Reshaping a minibinder for Mycoplasma pneumoniae hydroperoxide reductase

The starting design is a 94-residue minibinder that sets three helices against hydroperoxide reductase from Mycoplasma pneumoniae.

Target sequence: MDKKYDITAVLNEDSSMTAISDQFQITLDARPKHTAKGFGPLAALLSGLAACELATANLMAPAKMITINKLLMNVTGSRSTNPTDGYFGLREINLHWEIHSPNSETEIKEFIDFVSKRCPAHNTLQGVSQLKINVNVTLVH

Starting design: NPRLRIARELYRLATEPEAVELLFDQQGFNPDGTPKDPRRKESVLELFAPPFAQLLRDGDRRVRREARRAKRAMEKLFGVRFDDEVLERFRGAR

Computed backbone of the complex, before any changes:
């Protein structure tokens, strides 16, 4: 039995987009940053990845004996605008975890590796051969 | 007490409907605790035995009590048993 996801996205008259899922909506916008009324499409993709990573960590921390006092993530991504191989997608994603925890660095690194393997969005993107996903962790006691 | 907090969070994971839903759907377990993907080898017994093995022998009586509550809730949720043999098998598996 598969879990299903359904969203509808509408192009607005001002060229922004509204994406709707159930009773929720977000504004997306591919225009230059000072004109845009929402996240660019790729920024939204990366924010969904970050949210999935954080939600997976929050859910599974107790299974790995990890105490999280504060948790946040910075995500950067890059792509070529003039690819010689015809691939226009993301080529690199850098996940930068900041974890406040009394646990040891070794425990935290093993936990983050476990999270990477259990995060559905991470697993989806990891299947793209042209894309490298790097994971870095800052532990704060 | 971080260990007491973990024991309580394990109880929440096994009893709160929103957490239970994520455990089944996002983490991909069948109602009997086996993984939905047959290529995965980690059942709920293998995943949760290590924390229970540790917390049930914690020096703090409150931690041991909360760990027993969480263990019983997890056993009820998946129809499994974390008996002494299972817990011993995964002792030190962290």
């Amino acid at each position: 039995m598969d879990k299903k996801y359904d969203i509808t996205a509408v192009l607005n008259e001002d060229s922004s987009m509204t994406a709707i899922s159930d009773q929720f909506q977000i504004t997306l916008d591919a225009r230059p940053k000072h004109t845009a009324k929402g996240f660019g499409p790729l920024a939204a993709l990366l924010s969904g990845l970050a949210a999935c990573e954080l939600a997976t960590a929050n859910l599974m921390a107790p299974a790995k004996m990890i105490t999280i006092n504060k948790l946040l993530m910075n995500v950067t991504g890059s792509r070529s605008t003039n690819p010689t191989d015809g691939y226009f997608g993301l080529r690199e994603i850098n996940l930068h975890w900041e974890i406040h925890s009394p646990n040891s660095e070794t425990e935290i690194k093993e936990f983050i590796d476990f999270v990477s393997k259990r995060c559905p969005a991470h697993n989806t993107l990891q299947g793209v051969s042209q894309l490298k996903i790097n994971v870095n962790v800052t532990l704060v006691h | 007490n971080p260990r007491l907090r973990i024991a309580r969070e394990l109880y929440r994971l096994a009893t709160e409907p929103e957490a239970v839903e994520l455990l089944f759907d996002q983490q991909g377990f069948n109602p009997d605790g086996t993984p939905k993907d047959p290529r995965r080898k980690e059942s709920v017994l293998e995943l949760f035995a290590p924390p229970f093995a540790q917390l049930l022998r914690d020096g703090d009586r409150r931690v041991r009590r909360e760990a027993r509550r969480a263990k019983r809730a997890m056993e009820k949720l998946f129809g499994v048993r974390f008996d002494d043999e299972v817990l011993e098998r995964f002792r030190g598996a962290r």

On the binder's helix 1, R5 hydrogen-bonds to target I68 and N69, while I6, E9 and L10 surround target P62. On helix 2, Q26 hydrogen-bonds to target T56, and Q27 meets target L59, M60 and R118. Helix 3 covers target M60, A63, M65 and F114. Every structure and outcome here is computed, not measured in a lab.

Swaps always name binder residues. Each design is built from and compared with the baseline, the best design so far.

1. What does Q27Y+L47V do to the starting design? Prediction: It ranks worse. Q27 hydrogen-bonds to both the side chain and backbone of target R118, whereas Y27 only grazes target M60 and R118. On helix 3, the shorter V47 gives up leucine's contacts with target M60 and F114 and scarcely reaches A63. Either loss could be responsible, and the baseline stays.

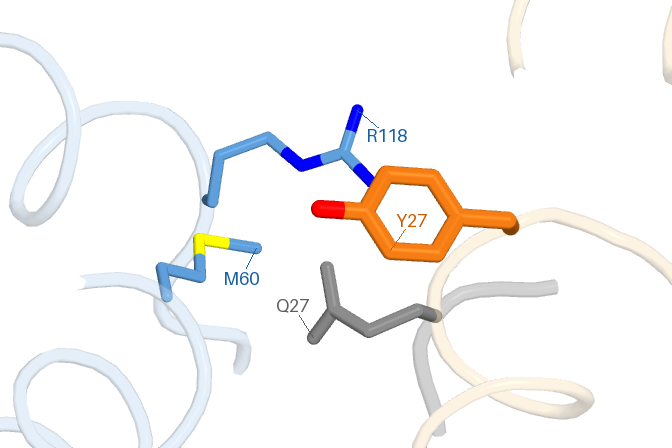
Q27Y beside target M60 and R118, with the old binder laid onto the new pose, the old side chain gray, the new one orange and target residues blue. Here and below, any dashes link polar atoms that lie close in one sampled model; the text counts only contacts that most of the models share.

2. How does N30H, in a binder loop, fare? Prediction: The swap is tolerated, with about the same rank. Neither asparagine nor histidine keeps in contact with the target, which may be why the choice matters little. Binder E42 gains a salt bridge to target K64 without evident benefit, and the swap is not kept.

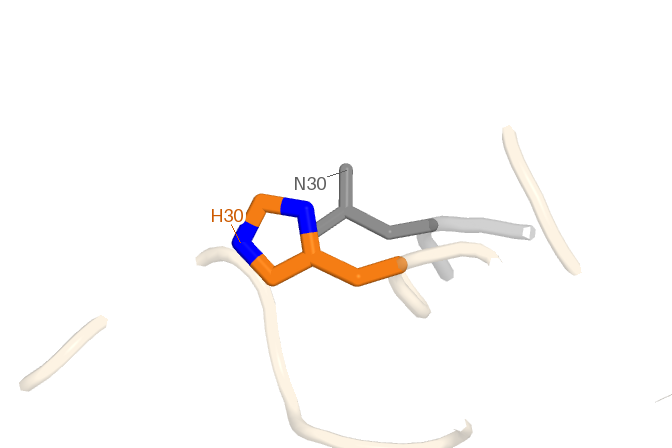
N30H, with no target residue near enough to draw.

3. What follows from R5L+Q26N+R40Q? Prediction: Predicted binding is far weaker. The binder has no reliable placement, so its new contacts cannot be read. Leucine cannot supply R5's side-chain hydrogen bonds to target I68 and N69, asparagine may fall short of target T56, and Q40 removes a positive charge near target R118. Their separate effects are unknown, and none is kept.

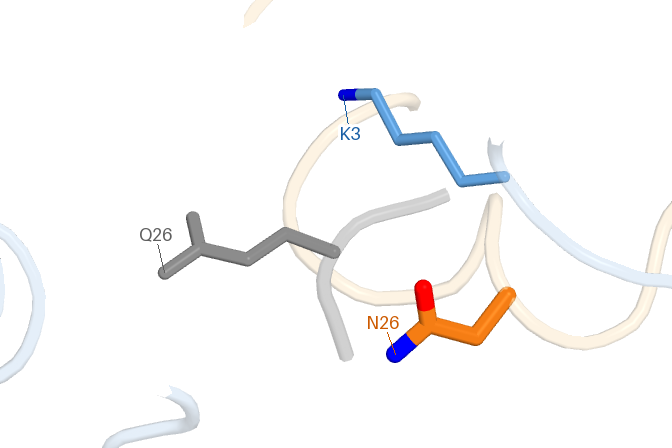
Q26N and target K3, with the old binder overlaid on the new pose.

4. Does L55F on helix 3 make a difference? Prediction: It ranks about level with the baseline. Leucine and phenylalanine both rest against target M65, suggesting that this flexible methionine accepts either hydrophobic shape. L55 stays.

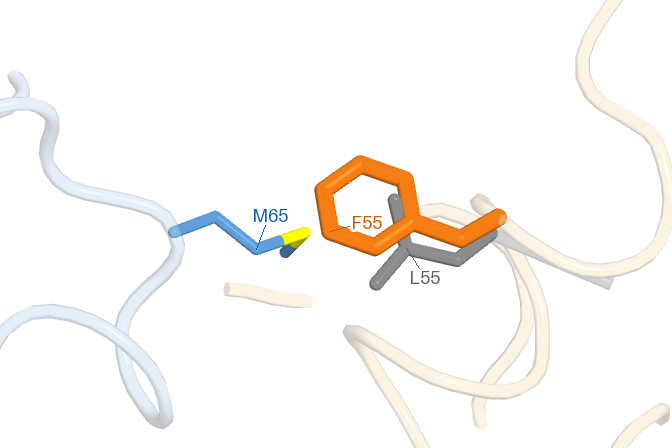
L55F next to target M65.

5. What about Q54E, one position earlier? Prediction: Predicted binding is essentially unchanged. Glutamate is nearly the same size as glutamine and lies against target M65 just as it does, with no salt bridge for the added charge. The starting design remains the baseline.

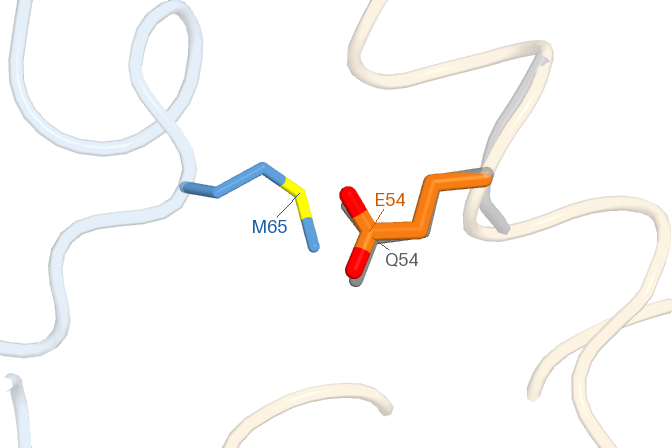
Q54E alongside target M65.

6. How does E9Q+Q54E compare? Prediction: This design is predicted to bind better. Position 9 still touches target P62 and position 54 still touches target M65, while binder E42 gains a salt bridge to target R118. Since Q54E alone changes little, the gain probably comes from E9Q or the pairing. A neutral amide may suit the nonpolar proline better than a charge does; the bridge is a doubtful explanation because it also appears in design 4. Both swaps enter the baseline.

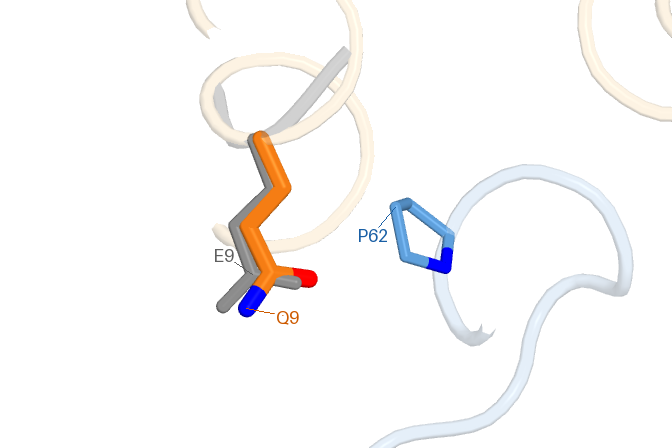
E9Q beside target P62.

7. What happens with R5E+R40F? Prediction: The pair ranks far worse. R5's hydrogen bond to target N69 disappears, and neither new side chain holds a target contact. The salt bridges from binder E21 to target K3 and from binder E42 to target R118 also go. Either swap could contribute, and both arginines stay.

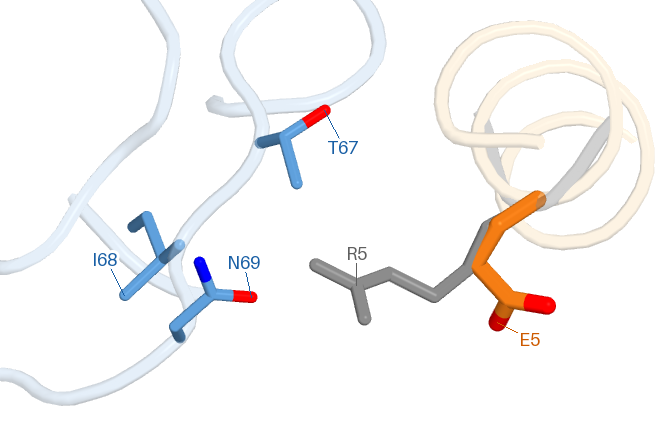
R5E with target T67, I68 and N69.

8. What does R40Y do by itself? Prediction: It is predicted to be severely damaging. R40, on helix 3, sits near the likewise positive target R118, so removing its charge might seem helpful. Yet Y40 finds no lasting contact, binder Q26 loses target T56 and P120, and binder E21 loses target K3. R40 may support the arrangement indirectly, though its own contacts do not explain how. The baseline stands.

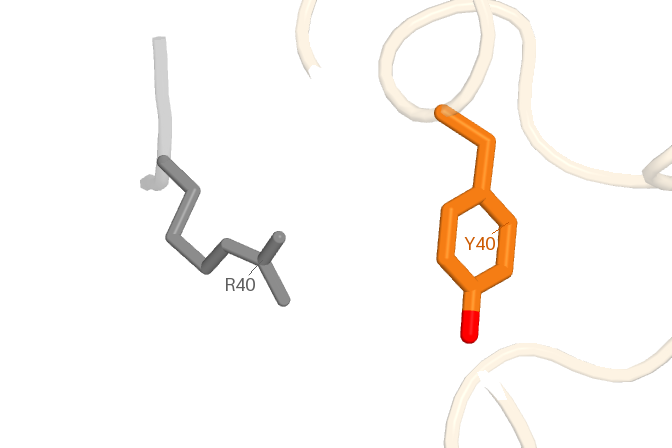
R40Y, with the old binder overlaid on the new pose and no target residue close enough to show.

9. How does Q9Y+P51I turn out? Prediction: The design is predicted to bind far worse. In the baseline, Q9 lies against target P62, and P51 against target A63 and M65; after the swaps, the binder's position is uncertain. Larger side chains may crowd this patch, or replacing proline may reshape helix 3. Neither swap is kept.

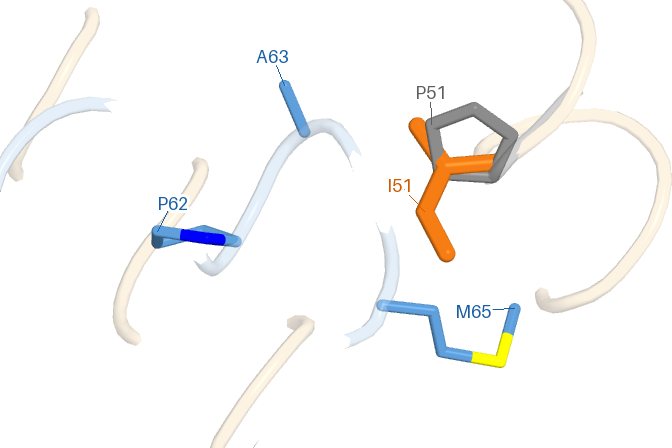
P51I near target P62, A63 and M65.

10. Where does E18D+Q27M+F48Y rank? Prediction: It ranks slightly better. Position 18 has no stable target contact either way, and Y48 keeps an aromatic ring against target A63. M27 gives up glutamine's hydrogen bonds to target R118 and only brushes that residue. Meanwhile, binder Q26 trades its bond to target T56 for contact with target L59 and M60, and binder L13 shifts from target L59 to P62. This repacking may offset the lost bonds, but no single swap can be credited. All three join the baseline.

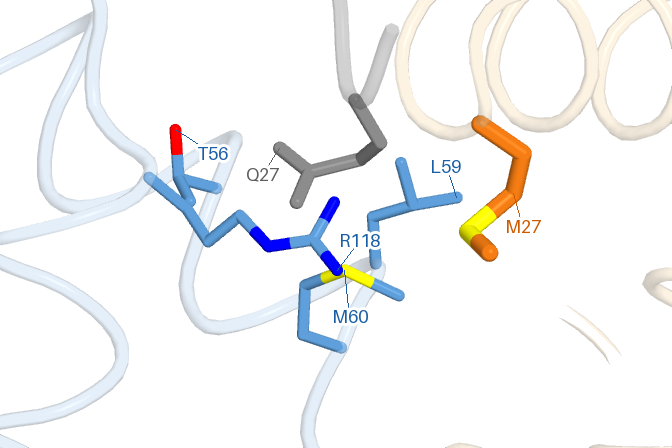
Q27M among target T56, L59, M60 and R118.

11. What is the effect of L23W+M27W+R94D? Prediction: Predicted binding is much weaker. Both tryptophans, on helix 2, press against target L59 and M60, and W27 also against target R118, replacing glancing contacts. In a loop, D94 loses arginine's faint touch on target K64. Elsewhere, binder R5 loses its bond to the backbone of target I68, and binder L13 and L22 leave target P62 and L59, respectively. The large rings may gain local contact by displacing the rest of the interface. The baseline is unchanged.

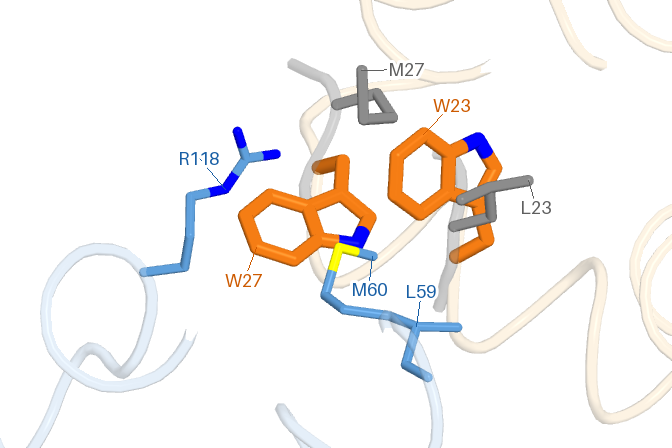
M27W and L23W with target L59, M60 and R118.

12. How does the interface take P2Y+I6Y+Q26L? Prediction: The combination is predicted to be highly damaging. Beforehand, P2 touches target T67 and P102, I6 touches target P62 and M65, and Q26 lies across target L59, M60 and R118. Afterward, no dependable binding arrangement emerges. The tyrosines may be too bulky for helix 1's seat, though Q26L could matter as much. All are discarded.

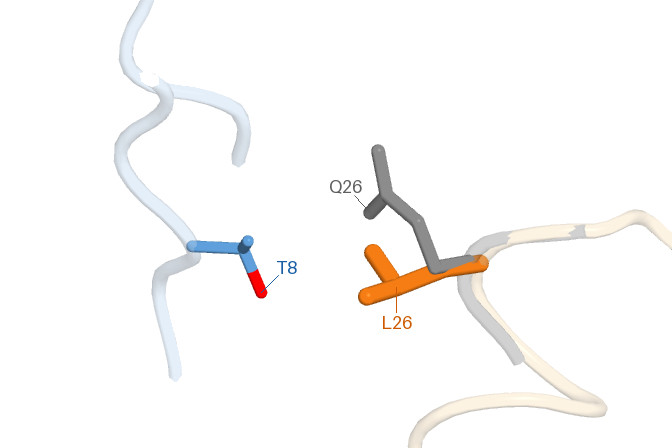
Q26L and target T8, with the old binder superimposed on the new pose.

13. What comes of I6M+L10V+Y48D? Prediction: It ranks far worse. I6 and L10 flank target P62 in the baseline and Y48 covers target A63, but the new design cannot be placed with confidence. Reshaping the hydrophobic pair may loosen the fit, and aspartate would be costly to bury against alanine. These causes cannot be separated, and the baseline holds.

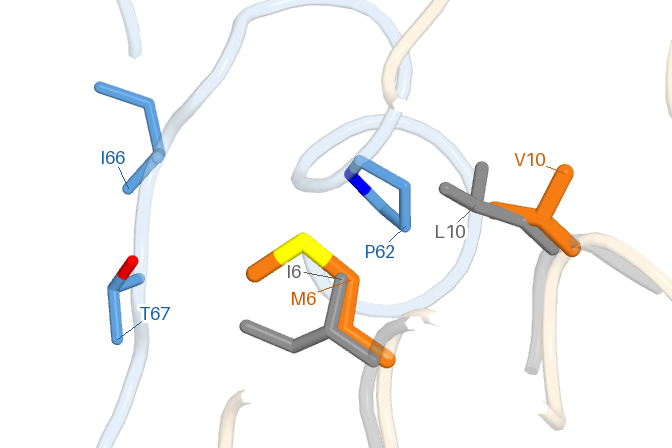
I6M and L10V with target P62, I66 and T67, the old binder laid over the new pose.

14. What does M27E do on helix 2? Prediction: It is predicted to be slightly advantageous. Where methionine hardly reaches target R118, glutamate forms a salt bridge with it. Binder D25 gains contact with target K3, while binder Q26 loses its backbone hydrogen bond to target R118. Pairing opposite charges plausibly supplies the gain, and the lost bond may limit it. M27E is carried forward.

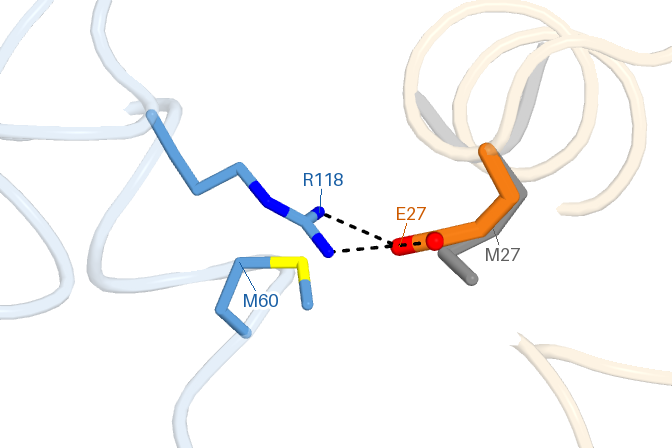
M27E beside target M60 and R118.

15. How does I6Y+Q9Y+Q26W fare? Prediction: It is predicted to bind much worse. Aromatic rings replace I6 and Q9 at target P62, and Q26 at target L59, M60 and R118, leaving no trustworthy placement. Crowding is a reasonable guess, since I6Y and Q9Y also appear in designs 12 and 9, respectively, but neither is tried alone. The swaps are dropped.

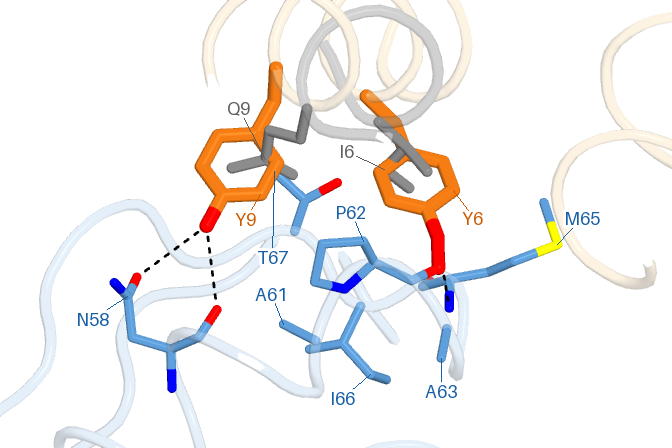
I6Y and Q9Y with nearby target residues, including P62, A63 and M65.

The best design overall is design 14, which carries E9Q+E18D+Q27E+F48Y+Q54E relative to the start. It ranks far better than the starting design, and its interface is predicted with confidence.

Final design: NPRLRIARQLYRLATEPDAVELLFDQEGFNPDGTPKDPRRKESVLELYAPPFAELLRDGDRRVRREARRAKRAMEKLFGVRFDDEVLERFRGAR

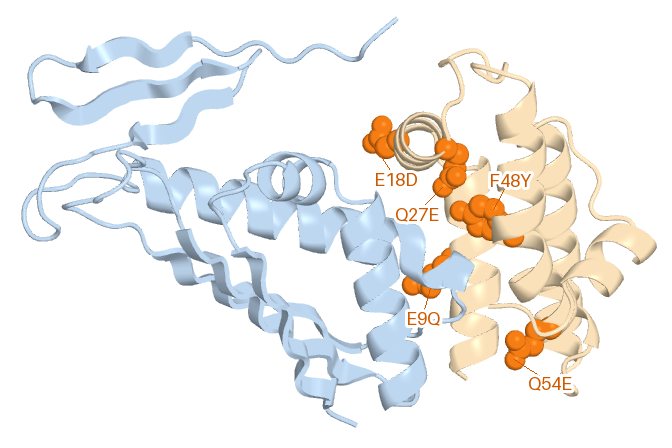
The whole final complex, with the target pale blue, the binder pale orange and side chains that differ from the start as orange spheres.

The predictions favor a close, mostly nonpolar fit over target L59, M60, P62, A63 and M65. Binder I6, L10 and L13 provide aliphatic side chains around target P62, with neutral Q9 beside them. Binder L22 and Q26 cover target L59, and binder L47 reaches target M60, A63 and F114. Also on helix 3, the favored designs keep P51 and an aromatic ring at 48, while 54 accepts glutamine or glutamate and 55 accepts leucine or phenylalanine.

Around that patch, the predictions favor matched polar partners: binder R5 for target I68 and N69, and glutamate at binder position 27 for target R118. The final model also has salt bridges from binder D25 to target K3 and from binder R94 to target E107. Binder R40 is worth retaining despite its like-charged neighbor.

The predictions argue against large aromatics at binder positions 2, 6, 9, 23, 26 and 27, shorter side chains at 10 and 47, aspartate at 48, and replacing R5. Those warnings all come from combined swaps, so they apply most firmly to the combinations tried.